# Recognizing a charged helical surface on a DeoR-type protein

The site on this HTH DeoR-type domain-containing protein from Pedobacter steynii poses a problem of mixed chemistry. Lysines and arginines lie near an aspartate, several neutral polar groups and a hydrophobic stretch of loop. Water already serves the polar groups well, so a partner must replace the hydrogen bonds it displaces while also covering nonpolar surface.

Target sequence: MENKNTGQTIGKVLRKAKFWESPQLLSINERQRLMLNKLLEGFEGKLTSSKWAKIAKCLQDTATRDIQNLVKRGLMLKEKGGGRSTSYVLNI

Starting binder, a 63-residue miniprotein: MSEKLKAIRAFMKEYMKENADESYEDLSDNLMFAIQKAFPGVEIDDEDFDTISEFFKEIYYAQ

Co-folded model of the target and the binder:
Amino acid sequence: MENKNTGQTIGKVLRKAKFWESPQLLSINERQRLMLNKLLEGFEGKLTSSKWAKIAKCLQDTATRDIQNLVKRGLMLKEKGGGRSTSYVLNI
Amino acid sequence: MSEKLKAIRAFMKEYMKENADESYEDLSDNLMFAIQKAFPGVEIDDEDFDTISEFFKEIYYAQ
């Protein structure tokens, strides 16, 4: 099962709606809300703290804390990275 | 280093000196907004974001 064509299915719409109902979203900041929405729309490539910082227009350390908070809440997962940088995905 | 980045670095040093009692986290959360306010109309591209993030760590851990 590949995930690349789910953008047109009713199942994808329902998963997005269920994701946004999560109580773990209580008190997230505006940067986090922006990024979660972009990720649910279909983010291509690996999300790193550097890419987050550029999109959210913040320093990289702020981006790292934003992401780590979402991982702690169970809304994102840290991918086991080989090499130099850690990447993250939505926990859907 | 470009004249733009030299000016931004100097601003960051002064900002962090003036706000030395703030936590690392608060300085980090506020600094990019302060830069954009101090340098209106100046484009900060992707490479600049990386450089500015490095400046922050260097300045903070230097003093």

All structures and effects on binding described here are model predictions, untested by any assay. Each design is made from the incumbent, the best design so far, and compared with it.

## The polar contacts of helices 2 and 3

The first design, D29F/D46E/F49M/F56L, is expected to hurt binding severely. In the starting binder, Asp29 on helix 2 hydrogen-bonds to target Thr62 and forms a salt bridge with Arg65. On helix 3, Asp46 and Phe49 lie against the target's Lys54, Phe49 also meets its Lys57, and Phe56 covers its Leu59. The mutant cannot be placed reliably. Losing a carboxylate and two interface rings could explain this, though their shares are unknown.

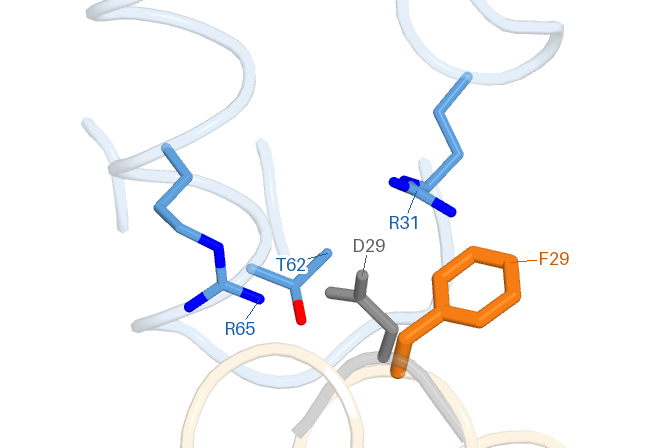
D29F, laid onto the earlier pose near target Arg31, Thr62 and Arg65, with the old side chain gray, the new one orange and target residues blue. Dashes in these pictures mark polar contacts in a single prediction; the text goes by what most predictions agree on, which may be fewer bonds.

With Y24V/D50L, predicted affinity falls sharply. Binder Tyr24, on helix 2, hydrogen-bonds to target Asp61, while Asp50, on helix 3, engages target Ser50 and Lys54. Neither hydrocarbon replacement can make these polar interactions, which may be why no dependable complex emerges.

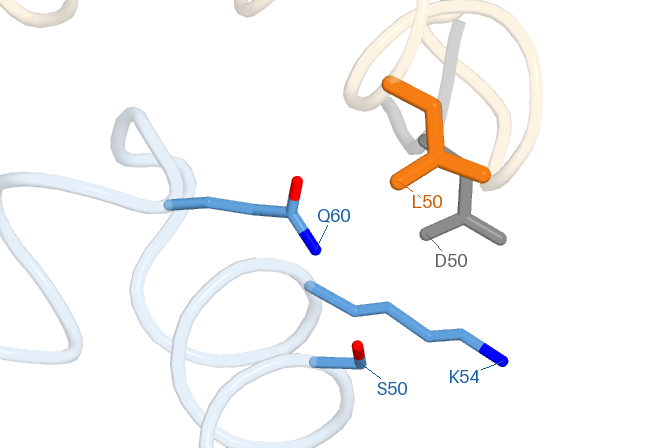
D50L beside target Ser50, Lys54 and Gln60.

E25D/Q36R/S53Q/K57G also brings a large fall in predicted affinity. On helix 2, Glu25 contacts target Arg65 and Gln36 only grazes target Lys57. On helix 3, Ser53 bonds to the backbone of target Gln60 and the binder's Lys57 brushes Asp61. The new arrangement is uncertain, but glutamine may be too long for the serine's place, and glycine tends to weaken a helix.

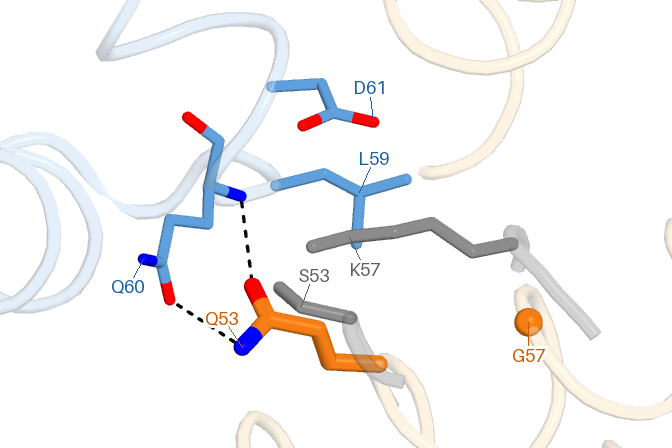
S53Q and K57G near target Leu59, Gln60 and Asp61.

## Position 49 and the flanking charges

D45T/F49Y is expected to help, and it becomes the incumbent. Binder position 45 lies in a loop and has no lasting contact with the target as either residue. Tyr49 rests against target Lys54 and Lys57 just as phenylalanine does. An aromatic ring suits the hydrocarbon stems of lysines, but these unchanged contacts do not explain the gain or assign it to either mutation.

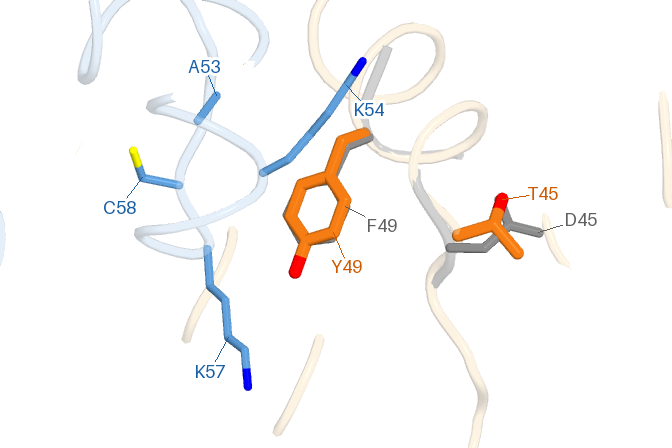
F49Y and D45T, shown with target Ala53, Lys54, Lys57 and Cys58.

Predicted affinity drops steeply for E25R/Y49F. The binder's position on the target becomes uncertain. Phe49 is compatible with the starting complex, so suspicion falls on Arg25, which replaces an acid next to target Arg65 with a like charge. The mutations are not tested separately, however.

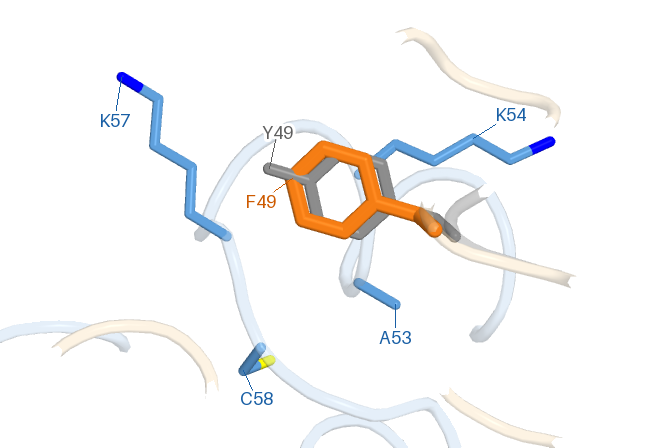
Y49F beside target Ala53, Lys54, Lys57 and Cys58.

Y24F/E25D/S28Q/D50E is expected to hurt badly. Binder Ser28, on helix 2, hydrogen-bonds to both the side chain and the backbone of target Thr62, a close fit that glutamine may be unable to copy. Phe24 lacks the hydroxyl that serves target Asp61, and both acids change length. With no trustworthy complex to inspect, the cause stays unresolved.

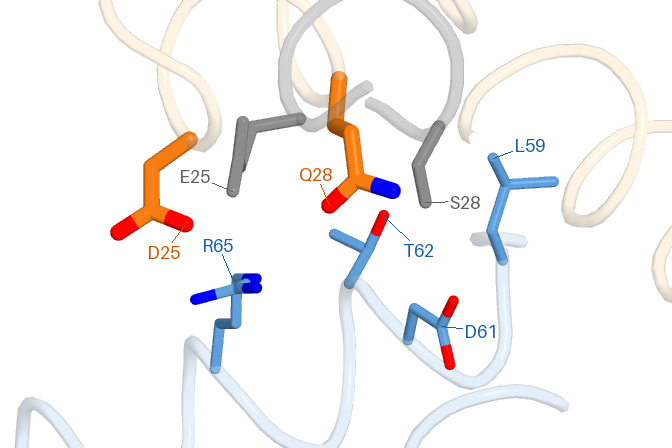
S28Q and E25D near target Leu59, Asp61, Thr62 and Arg65.

## Around target Leu59, Gln60 and Asp61

For Y24H/L31M/Y49F/K57R, predicted affinity rises, and all four mutations are carried forward. His24 preserves the hydrogen bond to target Asp61, and Met31 on helix 2 replaces leucine against Leu59. Phe49 keeps target Lys57 but leaves Lys54. The binder's Lys57, which in the incumbent forms a salt bridge with Asp61, gives way to an arginine that retains the bridge, lies against that aspartate and also bonds to Gln60.

Nearby, binder Asp50 gains a hydrogen bond to target Gln60, Ser53 settles against that glutamine, and Met32 trades target Lys57 for Leu59. Arginine's multiple donors suit neighboring amide and carboxylate groups, but the gain belongs to the whole set.

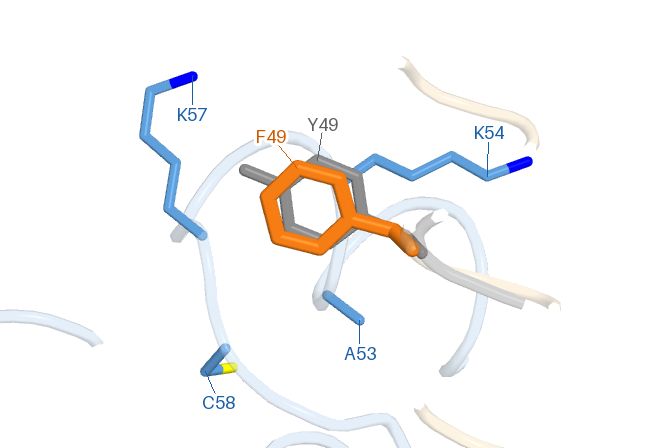
Y49F, drawn with target Ala53, Lys54, Lys57 and Cys58.

D46E/F56M is expected to hurt considerably. Glu46 still meets target Lys54 and Met56 still meets Leu59, while binder Asp50 loses its bond to Gln60. So small a change in contacts hardly accounts for the size of the effect. A flexible methionine may cover the leucine less well than a rigid ring, or the longer acid may fit poorly.

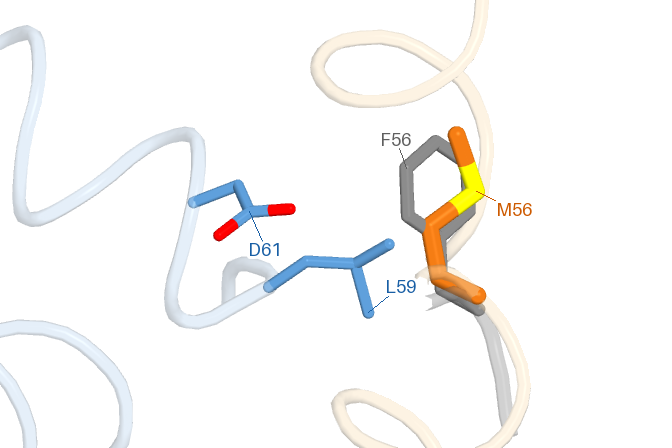
F56M beside target Leu59 and Asp61.

M32V/S53T leaves predicted affinity essentially unchanged, and the incumbent stays. Val32, on helix 2, retains target Cys58 and Leu59 and adds Lys57, while Thr53 keeps the bond to the Gln60 backbone. Binder His24 loses its hydrogen bond to Asp61, and Asp50 and Arg57 lose theirs to Gln60. Those bonds are apparently dispensable here, or offset by the new packing.

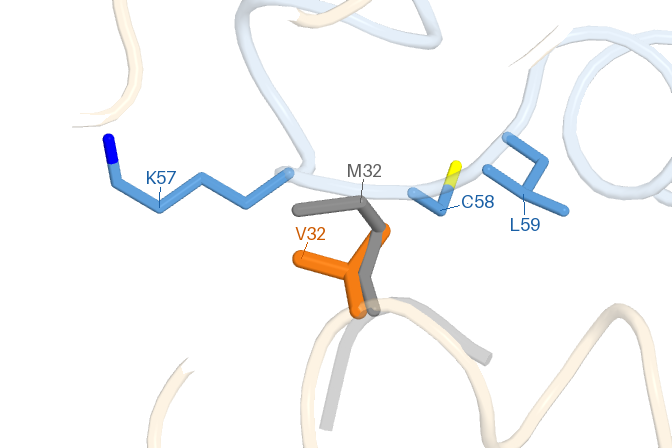
M32V against target Lys57, Cys58 and Leu59.

A large fall in predicted affinity follows D29L/D50V. The binder gives up the carboxylates that pair with target Arg65 and Lys54, along with their hydrogen bonds to Thr62, Ser50 and Gln60, and it finds no convincing orientation. Nonpolar side chains would probably shield these groups from water without supplying new partners.

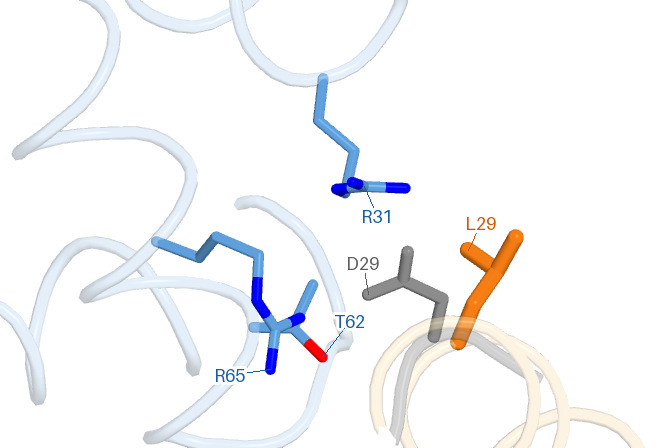
D29L near target Arg31, Thr62 and Arg65.

D46E/S53I is likewise expected to hurt greatly. The modelled complex is unreliable, but isoleucine plainly lacks the hydroxyl that serine or threonine can offer the backbone of target Gln60. Glu46, replacing the aspartate beside target Lys54, appears in another heavy loss as well, so it may share the responsibility.

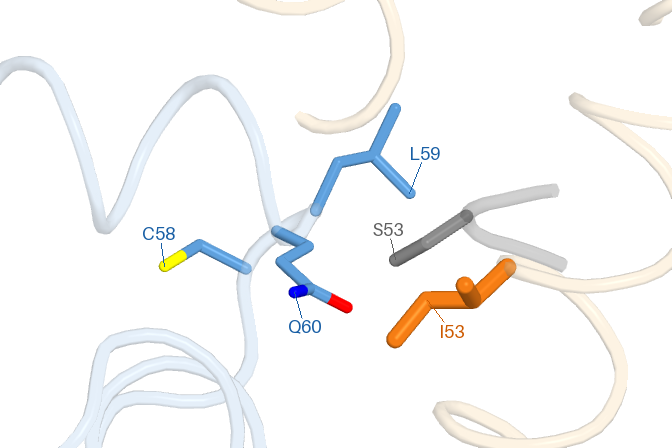
S53I beside target Cys58, Leu59 and Gln60.

With M32Q/R57M, predicted affinity plunges. Glutamine brings a polar amide to the spot where binder Met32 covers target Cys58 and Leu59, while Met57 removes the charge and donors facing target Asp61 and Gln60. Each looks mismatched to its surroundings, although the resulting geometry is too uncertain to confirm this.

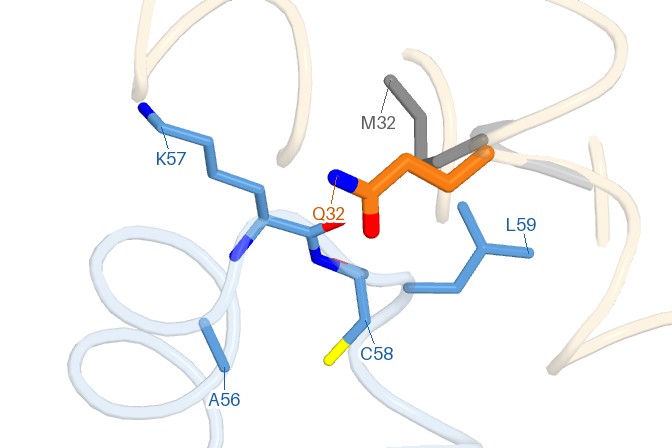
M32Q, laid onto the earlier pose near target Ala56, Lys57, Cys58 and Leu59.

## Target Thr62 and the lysine-bearing face

S28A/D29E is expected to hurt substantially. Both binder residues normally bond to target Thr62. Alanine deletes one hydroxyl, and glutamate extends the carboxylate that also serves Arg65 by one carbon. No well-defined complex remains, suggesting that this pair depends on exact geometry as well as charge.

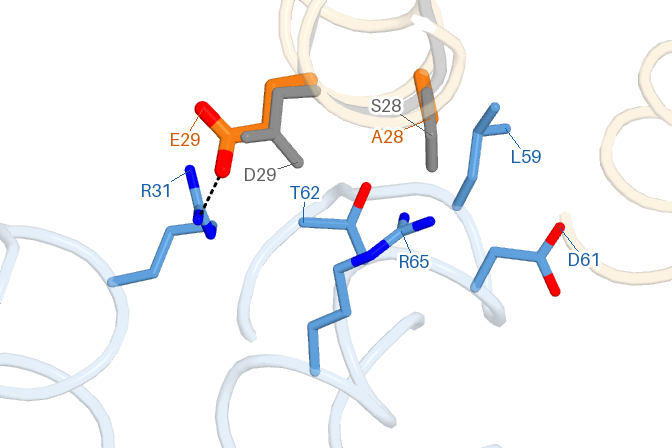
D29E and S28A near target Arg31, Leu59, Asp61, Thr62 and Arg65.

Predicted affinity falls a long way with D29P/D46S/F49Y/F56L, and the binding mode is unresolved. Proline removes the acid facing target Thr62 and Arg65, and its lack of a backbone NH may disturb helix 2. Ser46 and Leu56 offer less surface to target Lys54 and Leu59. Tyr49, beside target Lys57, has already appeared in a favorable design and is the least likely cause.

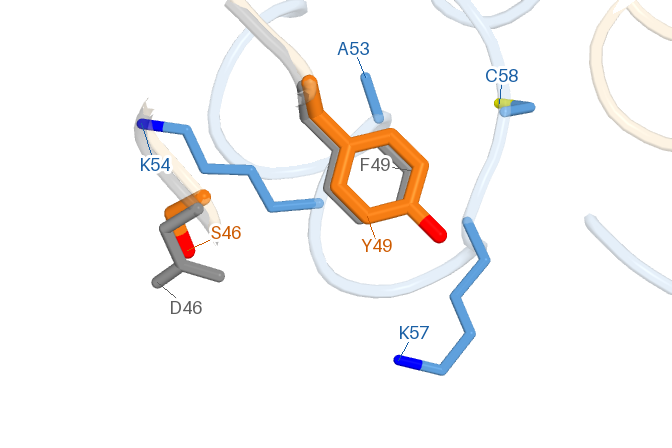
F49Y and D46S, laid onto the earlier pose near target Ala53, Lys54, Lys57 and Cys58.

M31L/M32F/V42L/F49Y is expected to hurt, though less drastically. Leu31 retains target Leu59, Phe32 adds target Lys57 to Cys58 and Leu59, and Tyr49 spreads across Ala53, Lys54 and Lys57. Binder Phe56 also reaches Asp61, while loop position 42 makes no steady contact before or after. The broader contacts do not explain the loss; crowding by Phe32 is one possibility.

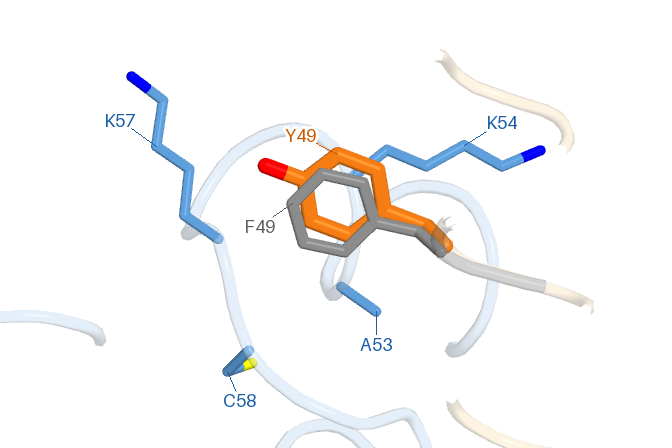
F49Y with target Ala53, Lys54, Lys57 and Cys58.

Under D29E/F49N, predicted affinity falls. Glu29 leaves target Thr62 and Arg65 for a salt bridge with target Arg31. Asn49 leaves target Lys57, touches Ala53 and Lys54, and bonds to the Cys58 backbone, while binder Met32 loses Leu59. Both new side chains find partners, but these seem not to repay the interactions surrendered.

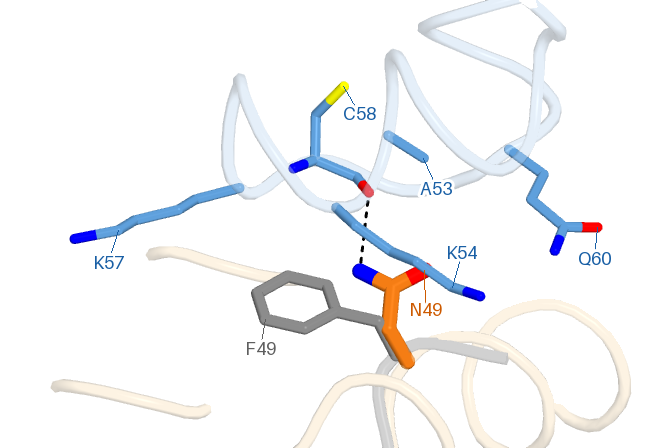
F49N among target Ala53, Lys54, Lys57, Cys58 and Gln60.

Q36R/F49Y is expected to help, and this pair joins the incumbent. Binder Gln36 has no persistent target contact, whereas the longer arginine donates a hydrogen bond to the backbone of target Lys57. Tyr49 keeps that lysine and regains Lys54. Either could contribute, and both have appeared in unfavorable designs, a reminder that a mutation can be masked by its companions.

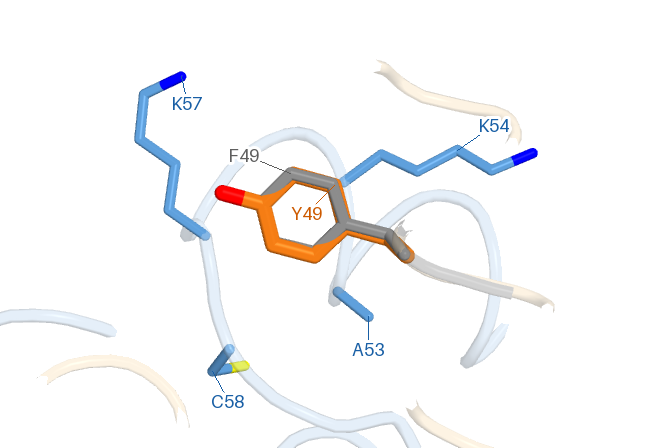
F49Y next to target Ala53, Lys54, Lys57 and Cys58.

## The contacts with target Arg65, Leu59 and Lys54

E25P/F56D sends predicted affinity sharply down. In the incumbent, Glu25 forms a salt bridge with target Arg65 and Phe56 covers Leu59. Proline cannot form the bridge, and aspartate would set a charge against the leucine and near target Asp61. Either might explain why the binder no longer has a credible placement.

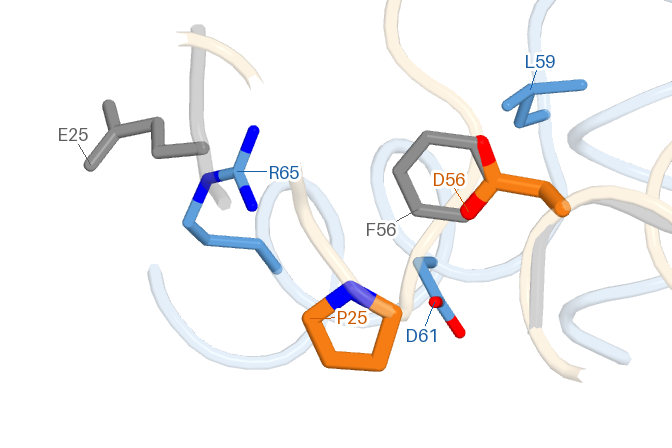
E25P and F56D, laid onto the earlier pose near target Leu59, Asp61 and Arg65.

E25D/D46Q makes no appreciable difference to predicted affinity and is not retained. Asp25 keeps the salt bridge to target Arg65, and neutral Gln46 still lies against Lys54. In this setting, position 25 seems to accept either acid, and position 46 does not appear to need a charge.

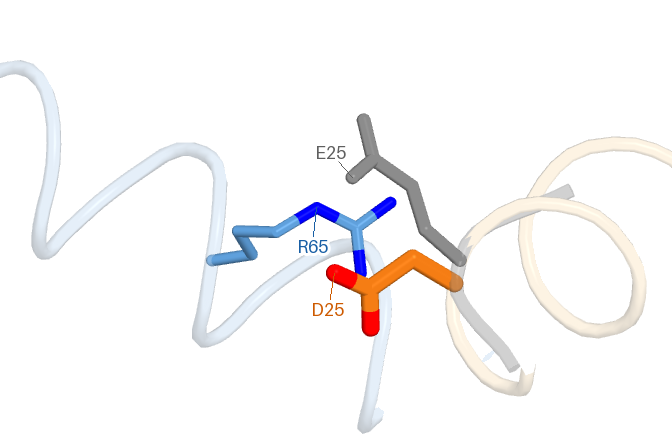
E25D beside target Arg65.

## What the surface asks of a binder

The best design overall is the incumbent established by Q36R/F49Y. It differs from the start by Y24H/L31M/Q36R/D45T/F49Y/K57R, has a confidently modelled interface, and is predicted to bind much more strongly.

Final binder: MSEKLKAIRAFMKEYMKENADESHEDLSDNMMFAIRKAFPGVEITDEDYDTISEFFREIYYAQ

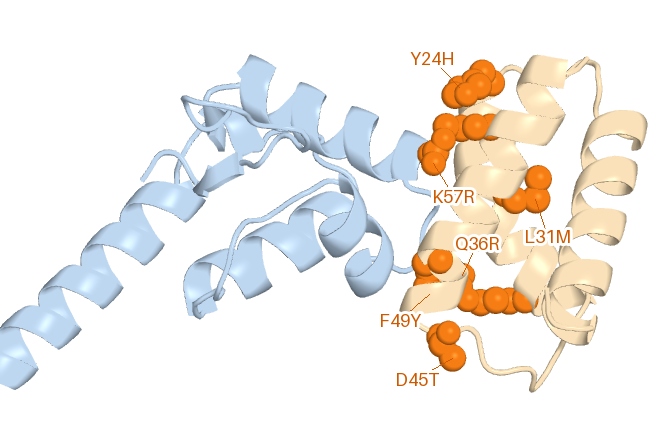
The final complex, with the target pale blue, the binder pale orange and side chains that differ from the start as orange spheres.

The predictions favor short polar side chains at the close contacts: binder Ser28 and Asp29 for target Thr62 and Arg65, Asp50 for target Ser50, Lys54 and Gln60, and serine or threonine at 53 for the Gln60 backbone. An acid at binder position 25 complements Arg65. Histidine at 24 and arginine at 57 suit target Asp61, and arginine at 36 can reach the backbone of target Lys57.

They also favor nonpolar cover for the target's Cys58–Leu59 loop, from binder Met31, methionine or valine at 32, and Phe56. Position 49 suits an aromatic ring against the target's lysines, with aspartate or glutamine at 46 beside Lys54.

Though drawn from combined mutations, the predictions argue against lengthening the binder's aspartates at 29, 46 and 50 to glutamate, replacing its polar contacts with hydrocarbons, or putting long side chains at 28 and 53. They also disfavor a positive charge facing target Arg65, polar groups against target Leu59, loss of the ring at binder position 56, and proline or glycine in the contacting helices.